# Tuning a minibinder against an Arthrobacter protein

The target was an unannotated protein from Arthrobacter sp. H5. Its binding site combined a largely hydrophobic patch, a glycine-containing loop leading into a helix, and several charged side chains, most of them positive.

Target sequence: MGSNKPRNERVRKGPAKCRVCNKALVTAQERTLGHCHACPVDRDEHTFGALRQWRLELSRERQVPAYIICTDATLLAIAEQKPDSLDALASIPGIGPAKLTEFGEELLDVVRAQS

The starting design was a 94-residue minibinder: DDDDDNDDDDEERLEELIERIPERLRELIEENGGDIRDVIRFLRGPEPGTFLIWAFDDDEEIAEDVEDYVTILAGMPSEEARREAVRNLIERIS

Modelled complex:
């Protein structure tokens, strides 16, 4: 009796995926809130926006597509975890040794400026 | 993968890498809605290795392959040889 029932339309129409982490929302409560239970409630959208702006400027300077610098998923992870050291930054998916060396301190500065 | 007979030279390794790297690069481009022509332009530029390293920096499955490729390119006897190798890579992308 299919997934096309309108049961959630009246109470929780929200997206099927977490607005912050883009994972499938597994409970009705998570679907109502628009984010998964495990995600921080205070997602720092200002930090994410600042990181996207930083990426745009670097993309123009280096003449490479933005996703080669960092994907949105990586920037969201940075905004959520708010690394305060190069070691912490290195633990985030998408930040390997080359990116850490090349612009790790810039990333940390962006995060710090939004606190 | 877990092949014990990997004692041949850089030529055999290079042949393996020009099969793997283009496939992963096509996937990356497609996943991000990118334009293959931009990628080819960068690969034809002065620093094709830097682009590949950044593109796959934290990709556990391919980063070592990319490092090997860049190392092999750096060890080639001339700029002409490096350009030829990169041209072969580009042909596999398109």
């Amino acid at each position: 009796m299919g997934s096309n029932k309108p049961r959630n339309e009246r109470v929780r129409k929200g997206p099927a995926k977490c607005r912050v982490c883009n994972k499938a929302l597994v409970t009705a409560q998570e679907r109502t809130l628009g984010h998964c239970h495990a995600c921080p409630v205070d997602r720092d959208e200002h930090t994410f926006g600042a990181l996207r702006q930083w990426r745009l400027e670097l993309s123009r300077e280096r003449q490479v597509p933005a996703y080669i610098i960092c994907t949105d998923a990586t920037l969201l992870a940075i905004a959520e975890q708010k690394p305060d050291s190069l070691d912490a930054l290195a633990s985030i998916p998408g930040i390997g040794p080359a990116k850490l060396t090349e612009f790790g301190e810039e990333l940390l500065d962006v995060v710090r400026a939004q606190s | 993968d877990d092949d014990d007979d990997n004692d041949d030279d850089d030529e055999e390794r290079l042949e393996e890498l020009i099969e793997r790297i283009p496939e992963r690069l096509r996937e990356l481009i497609e996943e991000n809605g990118g334009d293959i022509r931009d990628v080819i332009r960068f690969l034809r530029g002065p620093e094709p290795g830097t682009f590949l390293i950044w593109a796959f920096d934290d990709d556990e499955e391919i980063a070592e392959d990319v490092e090997d490729y860049v190392t092999i390119l750096a060890g080639m006897p001339s700029e002409e040889a490096r350009r030829e190798a990169v041209r072969n890579l580009i042909e596999r992308i398109s």

A script chose the replacements, making each mutant from the best design so far, here called the parent sequence. All structures and binding outcomes were computational estimates, and none was measured.

## 1. Leu28Tyr, Asn32Leu and Ala55Gly

The binder bearing Leu28Tyr, Asn32Leu and Ala55Gly was predicted to engage the target far less tightly than the parent sequence did. Its Leu28 and Asn32 had rested against target Tyr67, and its Ala55 against target Ile68. The mutant could not be placed reliably, so its contacts were unknown. Glycine removes alanine's methyl group and tends to loosen helices, which may have contributed, but the other replacements could also have been responsible.

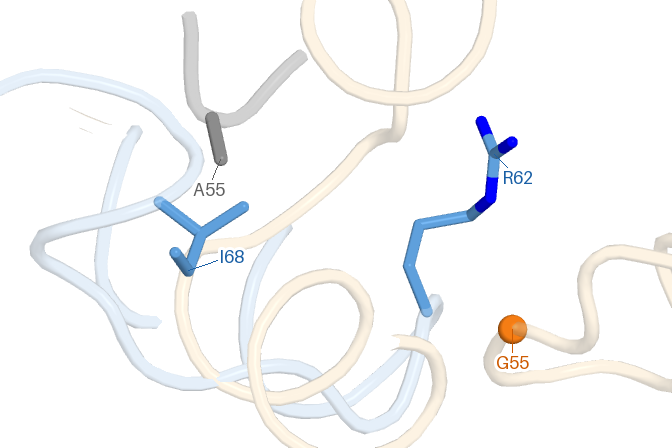
Ala55Gly near target Arg62 and Ile68, with the mutant laid onto the earlier pose, the old side chain in gray, the new in orange and target residues in blue. In every panel, a dashed line is a polar contact in that particular model; the text counts only contacts that most of the models share.

## 2. Leu28Phe and Asp58Tyr

What Leu28Phe and Asp58Tyr did to predicted binding was weaken it. Binder Phe28 kept leucine's contact with target Tyr67 and also reached Ile68. Binder Asp58 had lain along target Gly94, Ile95 and Gly96, hydrogen bonding to the Gly94 backbone. Tyrosine lost that bond, although it still touched Gly94 and bonded through its own backbone to target Arg12. A small hydrogen bond acceptor may have suited this target loop better than a bulky ring.

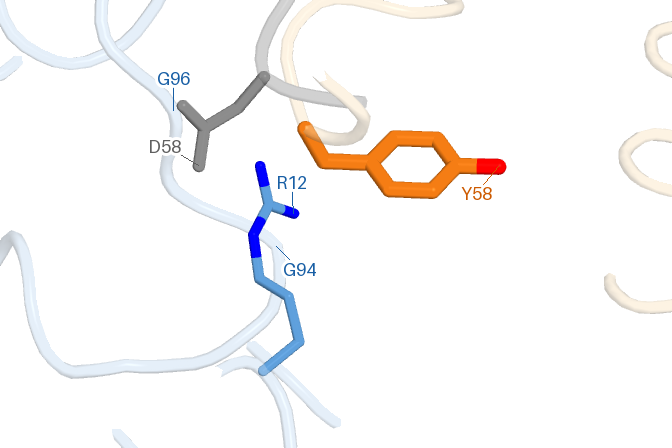
Asp58Tyr beside target Arg12, Gly94 and Gly96, with the old binder laid onto the new pose.

## 3. Phe42Trp and Glu47Gly

The computed effect of Phe42Trp and Glu47Gly on binding was favorable. Binder Phe42 had met only target Val64, whereas tryptophan covered Pro65 and Ile68 as well. The binder shifted, bringing its Val39 onto target Tyr67 and moving its Phe51 from target Ile68 to Arg62 and Ile69. Position 47 had no lasting contact before or after, so wider hydrophobic coverage by the larger ring was the likelier explanation, though it was not tested alone. Both replacements were carried forward.

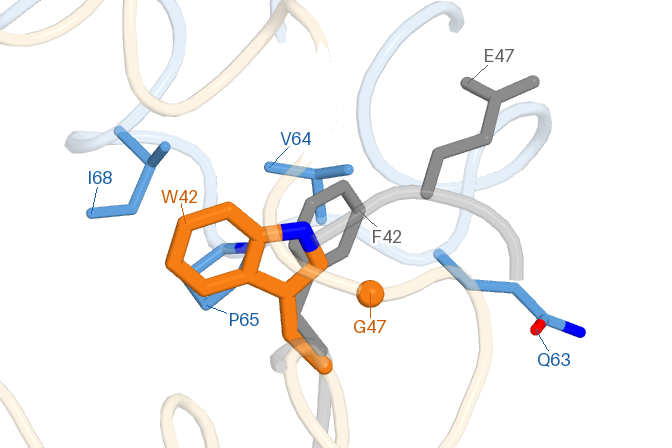
Phe42Trp and Glu47Gly with target Gln63, Val64, Pro65 and Ile68, the old binder laid onto the new pose.

## 4. Asp57Glu and Asp58Asn

Against the parent sequence, Asp57Glu with Asp58Asn likely lost heavily on predicted binding. Binder Asp57 had hydrogen bonded to the backbone of target Gly96, Ala98 and Lys99 and formed a salt bridge with that lysine. Binder Asp58 had paired with target Lys13 and bonded to the Gly94 backbone.

No dependable arrangement emerged for the mutant. The start of a helix exposes backbone NH groups that welcome a well-placed carboxylate, so lengthening one aspartate and neutralizing its neighbor may have spoiled a precise fit.

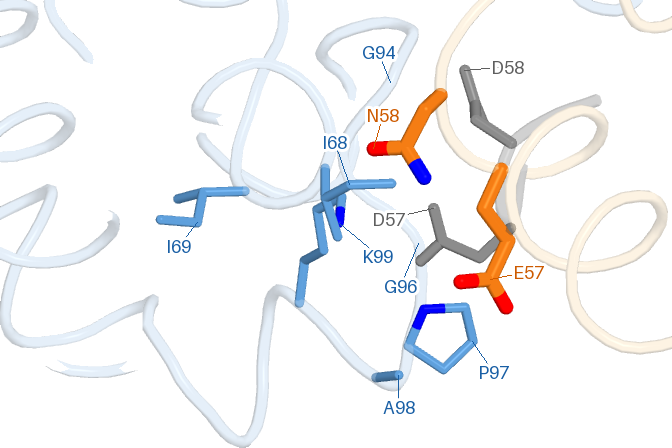
Asp57Glu and Asp58Asn with target residues including Gly94, Gly96, Pro97, Ala98 and Lys99.

## 5. Leu28Glu, Glu64Arg and Glu67Val

The binder bearing Leu28Glu, Glu64Arg and Glu67Val was expected to hold the target much less tightly than the parent sequence did. Its Leu28 had grazed target Tyr67, Ile68 and Thr71, but glutamate paired instead with target Arg10. Binder position 64 lost a faint contact with target Arg7, and binder position 67 stayed unengaged. The binder moved, and its Asp58 slipped off target Ile95 and Gly96, a loss that new charge pairing apparently did not repay.

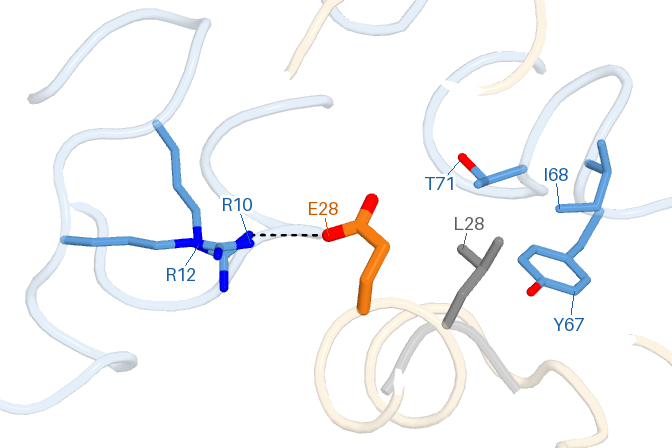
Leu28Glu among target Arg10, Arg12, Tyr67, Ile68 and Thr71.

## 6. Phe51Trp and Glu64Asp

Together, Phe51Trp and Glu64Asp weakened modelled binding. Binder Phe51 had sat against target Arg62, Val64 and Ile69, while tryptophan met Val64 and Ile68. Binder Asp64 lacked glutamate's light touch on target Arg7, and binder Val39 left target Tyr67. The larger ring may have been awkward to accommodate here, disturbing the surrounding fit.

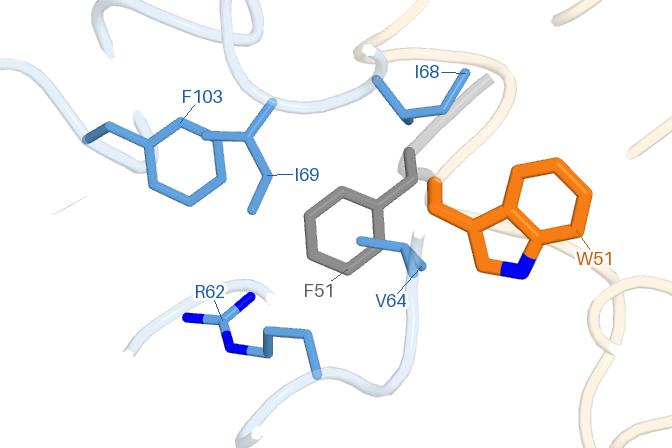
Phe51Trp with target Arg62, Val64, Ile68, Ile69 and Phe103.

## 7. Asn32Met, Phe51Glu and Asp57Gln

The effect of Asn32Met, Phe51Glu and Asp57Gln on predicted binding was strongly detrimental. Binder Met32 reached target Thr71 as well as Tyr67, and binder Glu51 formed a salt bridge with target Arg62 but gave up Ile69. Binder Gln57 still bonded to the backbone of target Ala98 and Lys99, yet lost the Gly96 hydrogen bond and the Lys99 salt bridge. Removing charge there, or adding it beside the hydrophobic patch, could each have been costly.

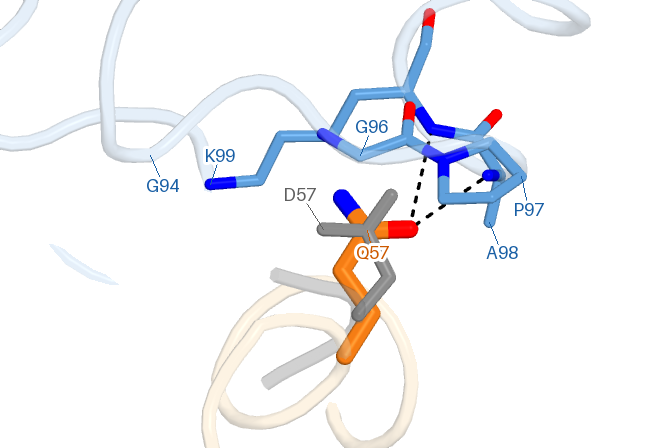
Asp57Gln beside target Gly94, Gly96, Pro97, Ala98 and Lys99.

## 8. Glu31Ser, Asp57Tyr and Glu61Trp

Against the parent sequence, the mutant with Glu31Ser, Asp57Tyr and Glu61Trp likely lost on computed binding by a wide margin. Binder Glu31 had bonded through its backbone to target Gln29, and binder Glu61 had no regular partner. The mutant's position was too uncertain to read contacts from. Tyrosine, large and neutral, probably could not reproduce aspartate's hold on the target backbone from Gly96 to Lys99.

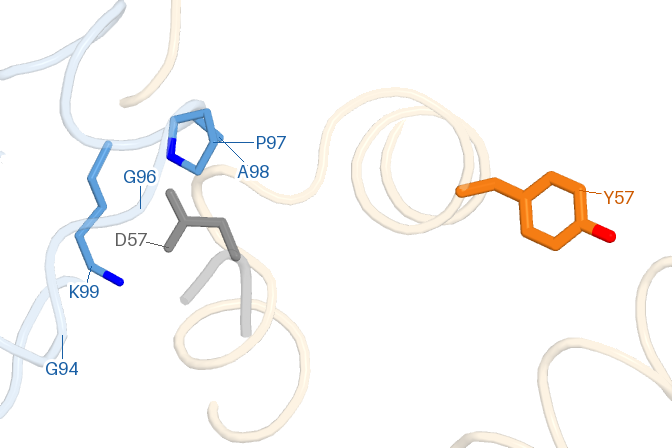
Asp57Tyr near target Gly94 and Gly96 to Lys99, with the mutant laid onto the earlier pose.

## 9. Asp57Gln and Glu61Arg

With Asp57Gln and Glu61Arg, the binder was predicted to engage the target far less tightly than the parent sequence did. No trustworthy complex emerged. Binder Glu61 had made no persistent contact, so suspicion fell on losing the Asp57 carboxylate beside target Lys99. An added arginine might also have been unwelcome near this positively charged site.

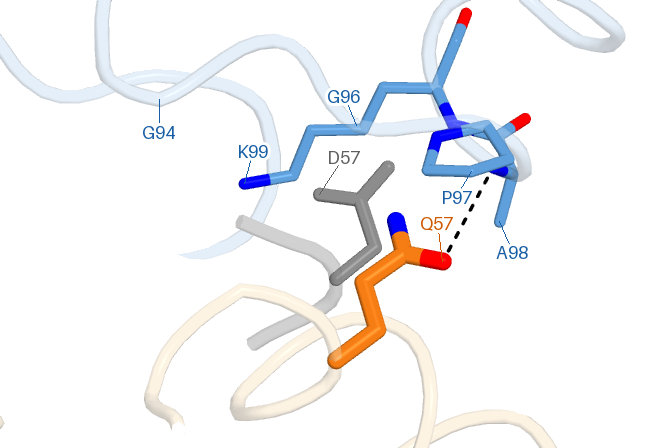
Asp57Gln with target Gly94 and the stretch from Gly96 to Lys99.

## 10. Leu28Phe, Glu61Asn and Glu64Arg

What Leu28Phe, Glu61Asn and Glu64Arg did to computed binding was reduce it. Binder Phe28 pressed against target Tyr67, Ile68 and Thr71, which leucine had only brushed, while the other new side chains found no stable partners. However, binder Trp42 lost target Ile68, and binder Val39 lost target Tyr67. The ring may have gained its contacts at the expense of existing ones.

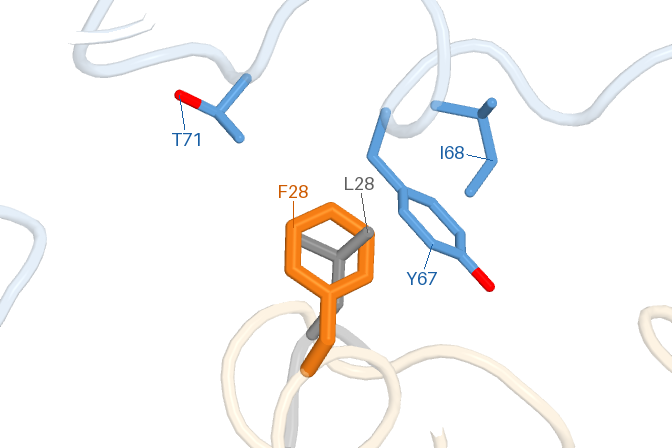
Leu28Phe with target Tyr67, Ile68 and Thr71.

## 11. Asn32Glu and Phe51Leu

The modelled effect of Asn32Glu and Phe51Leu on binding was detrimental. Binder Glu32 kept target Tyr67 and added Thr71, but binder Leu51 retained only target Val64, dropping Arg62 and Ile69. Binder Val39 also parted from target Tyr67. The contacts did not settle whether the new charge or the altered packing mattered more.

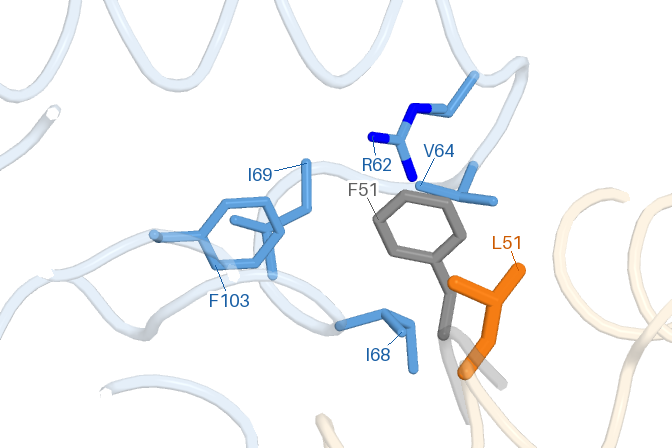
Phe51Leu among target Arg62, Val64, Ile68, Ile69 and Phe103.

## 12. Glu31Gln and Glu60Arg

Compared with the parent sequence, Glu31Gln plus Glu60Arg likely lost on predicted binding. Binder position 31 gave up its backbone hydrogen bond to target Gln29, position 60 left target Val11, and the binder shifted. Both replacements removed negative charge, which may have lessened attraction to the target's nearby arginines and lysines.

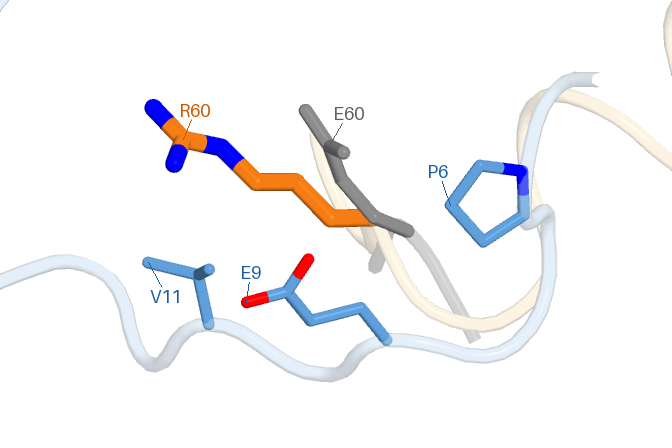
Glu60Arg near target Pro6, Glu9 and Val11.

## 13. Ile29Leu and Ala55Thr

The binder bearing Ile29Leu and Ala55Thr was expected to engage the target much less tightly than the parent sequence did. Its position 29 touched target Tyr67 with either side chain. Binder Ala55 had nestled against target Ile68, whereas threonine hydrogen bonded to that residue's backbone, and neighboring binder Trp54 lost target Glu102. A branched side chain may have crowded this spot or strained its helix, although these modest changes hardly explained so large a drop.

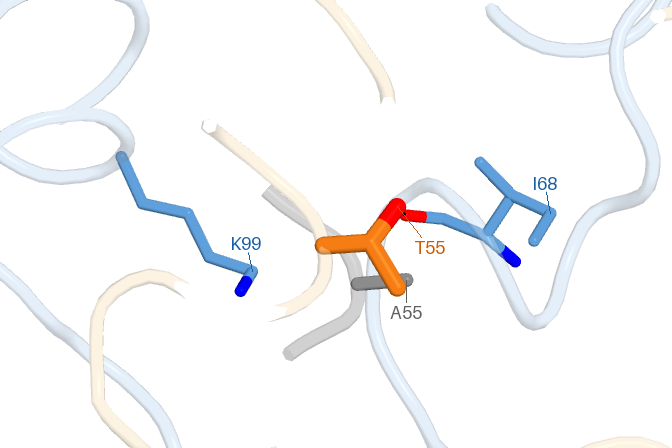
Ala55Thr with target Ile68 and Lys99.

## 14. Asp7Pro, Asp9Glu and Thr71Ser

Asp7Pro, Asp9Glu and Thr71Ser left predicted binding about as it was. None of these binder positions had a sustained target contact before or after, consistent with their tolerating change. Binder Glu60 lost its contact with target Val11 at no evident cost. The parent sequence was kept.

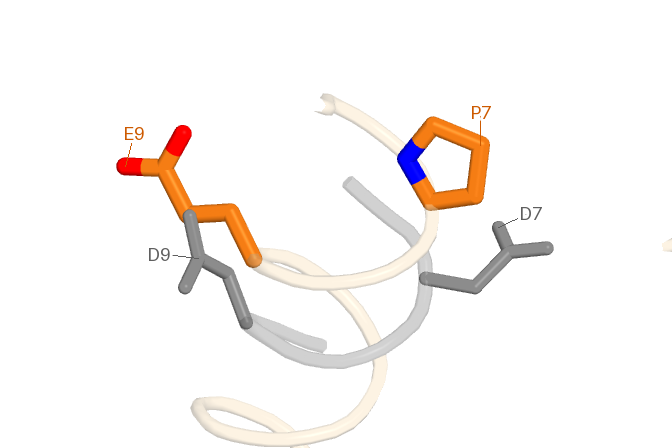
Asp7Pro and Asp9Glu, with no target residue close enough to be drawn.

## 15. Asp3Asn, Glu19Arg and Thr50Arg

The effect of Asp3Asn, Glu19Arg and Thr50Arg on computed binding was favorable. The contacts did not explain it, since none of these binder positions consistently touched the target in either form. All three replacements reduced the net negative charge of a very acidic binder, which might have eased repulsion within it. They joined the parent sequence.

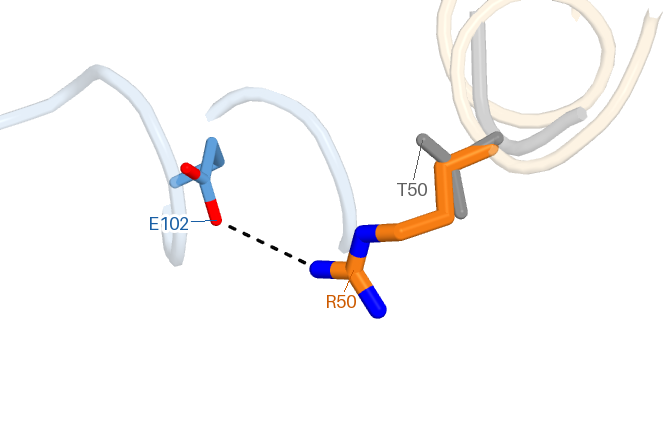
Thr50Arg with target Glu102.

## 16. Asn6Ser and Phe51Gly

Against the parent sequence, Asn6Ser with Phe51Gly likely won on predicted binding. Binder position 6 remained unengaged. Glycine gave up the ring's packing against target Arg62, Val64 and Ile69, merely skimming Val64 and Ile68. Meanwhile, binder Trp54 gained target Arg62 and Ile69 and a hydrogen bond to Glu102, although binder Ile29 and Val39 left target Tyr67.

Removing the ring may have let Trp54 settle more favorably. Its new packing had also appeared in losing mutants, making the hydrogen bond the more distinctive change. Both replacements were carried forward.

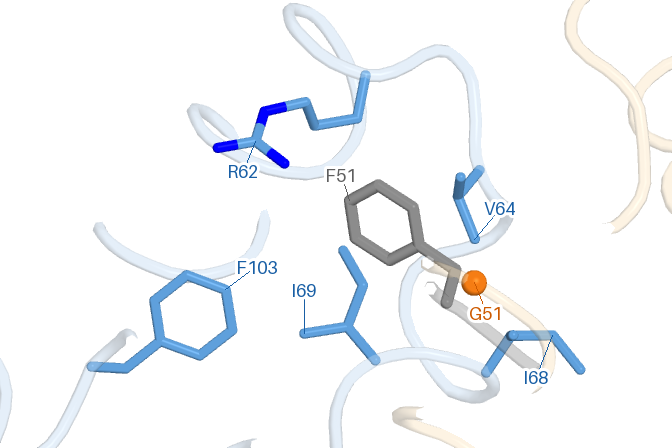
Phe51Gly with target Arg62, Val64, Ile68, Ile69 and Phe103.

## 17. Leu28Glu, Asp38Thr and Asp59Trp

The binder carrying Leu28Glu, Asp38Thr and Asp59Trp was predicted to hold the target far less tightly than the parent sequence did. Its Leu28 had lightly contacted target Tyr67 and Ile68, its Asp38 had grazed target Pro65, and its Asp59 had no regular partner. The mutant's placement was unreliable. A charge beside the hydrophobic patch was a plausible cause, as Leu28Glu also appeared in mutant 5, but it was never tested alone.

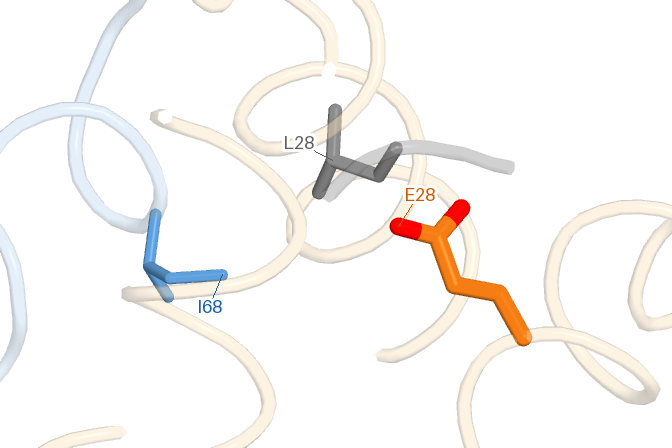
Leu28Glu near target Ile68, with the mutant laid onto the earlier pose.

## The final design

The best design was mutant 16, with far better predicted binding than the start and a confidently modelled interface. It carried Asp3Asn, Asn6Ser, Glu19Arg, Phe42Trp, Glu47Gly, Thr50Arg and Phe51Gly.

Final sequence: DDNDDSDDDDEERLEELIRRIPERLRELIEENGGDIRDVIRWLRGPGPGRGLIWAFDDDEEIAEDVEDYVTILAGMPSEEARREAVRNLIERIS

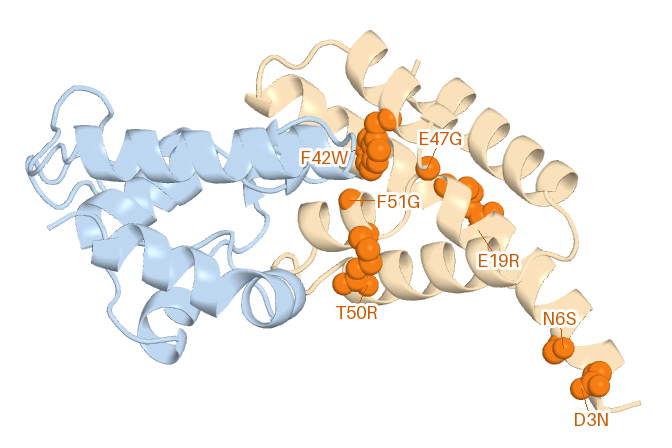
The whole final complex, with the target in pale blue, the binder in pale orange and side chains that differ from the start as orange spheres.

## What this target wants from a binder

The predictions favored short, acidic side chains facing the target's loop and the start of the following helix. Binder Asp57 bonded to the backbone of target Gly96, Ala98 and Lys99 and paired with Lys99, while binder Asp58 engaged target Gly94 and Lys13. Every mutant that replaced either aspartate fared worse, though each carried more than one replacement.

They also favored large aromatics in particular places: binder Trp42 over target Val64, Pro65 and Ile68, and binder Trp54, which was never varied, among target Arg62, Ile69, Lys99, Glu102 and Phe103. Nearby, the best design used small residues, with glycine at binder position 51 and alanine at 55. Further support came from binder Asn32 against target Tyr67, and from salt bridges joining binder Glu27 to target Arg10 and, in the final model, binder Arg50 to target Glu102.

With the caution that replacements always came in groups, the predictions argued against charged or aromatic side chains at binder position 28, tryptophan, leucine or glutamate at 51, glycine or threonine at 55, and removing the acids at 31 and 60 together. Above all, they disfavored lengthening or neutralizing the aspartates at 57 and 58.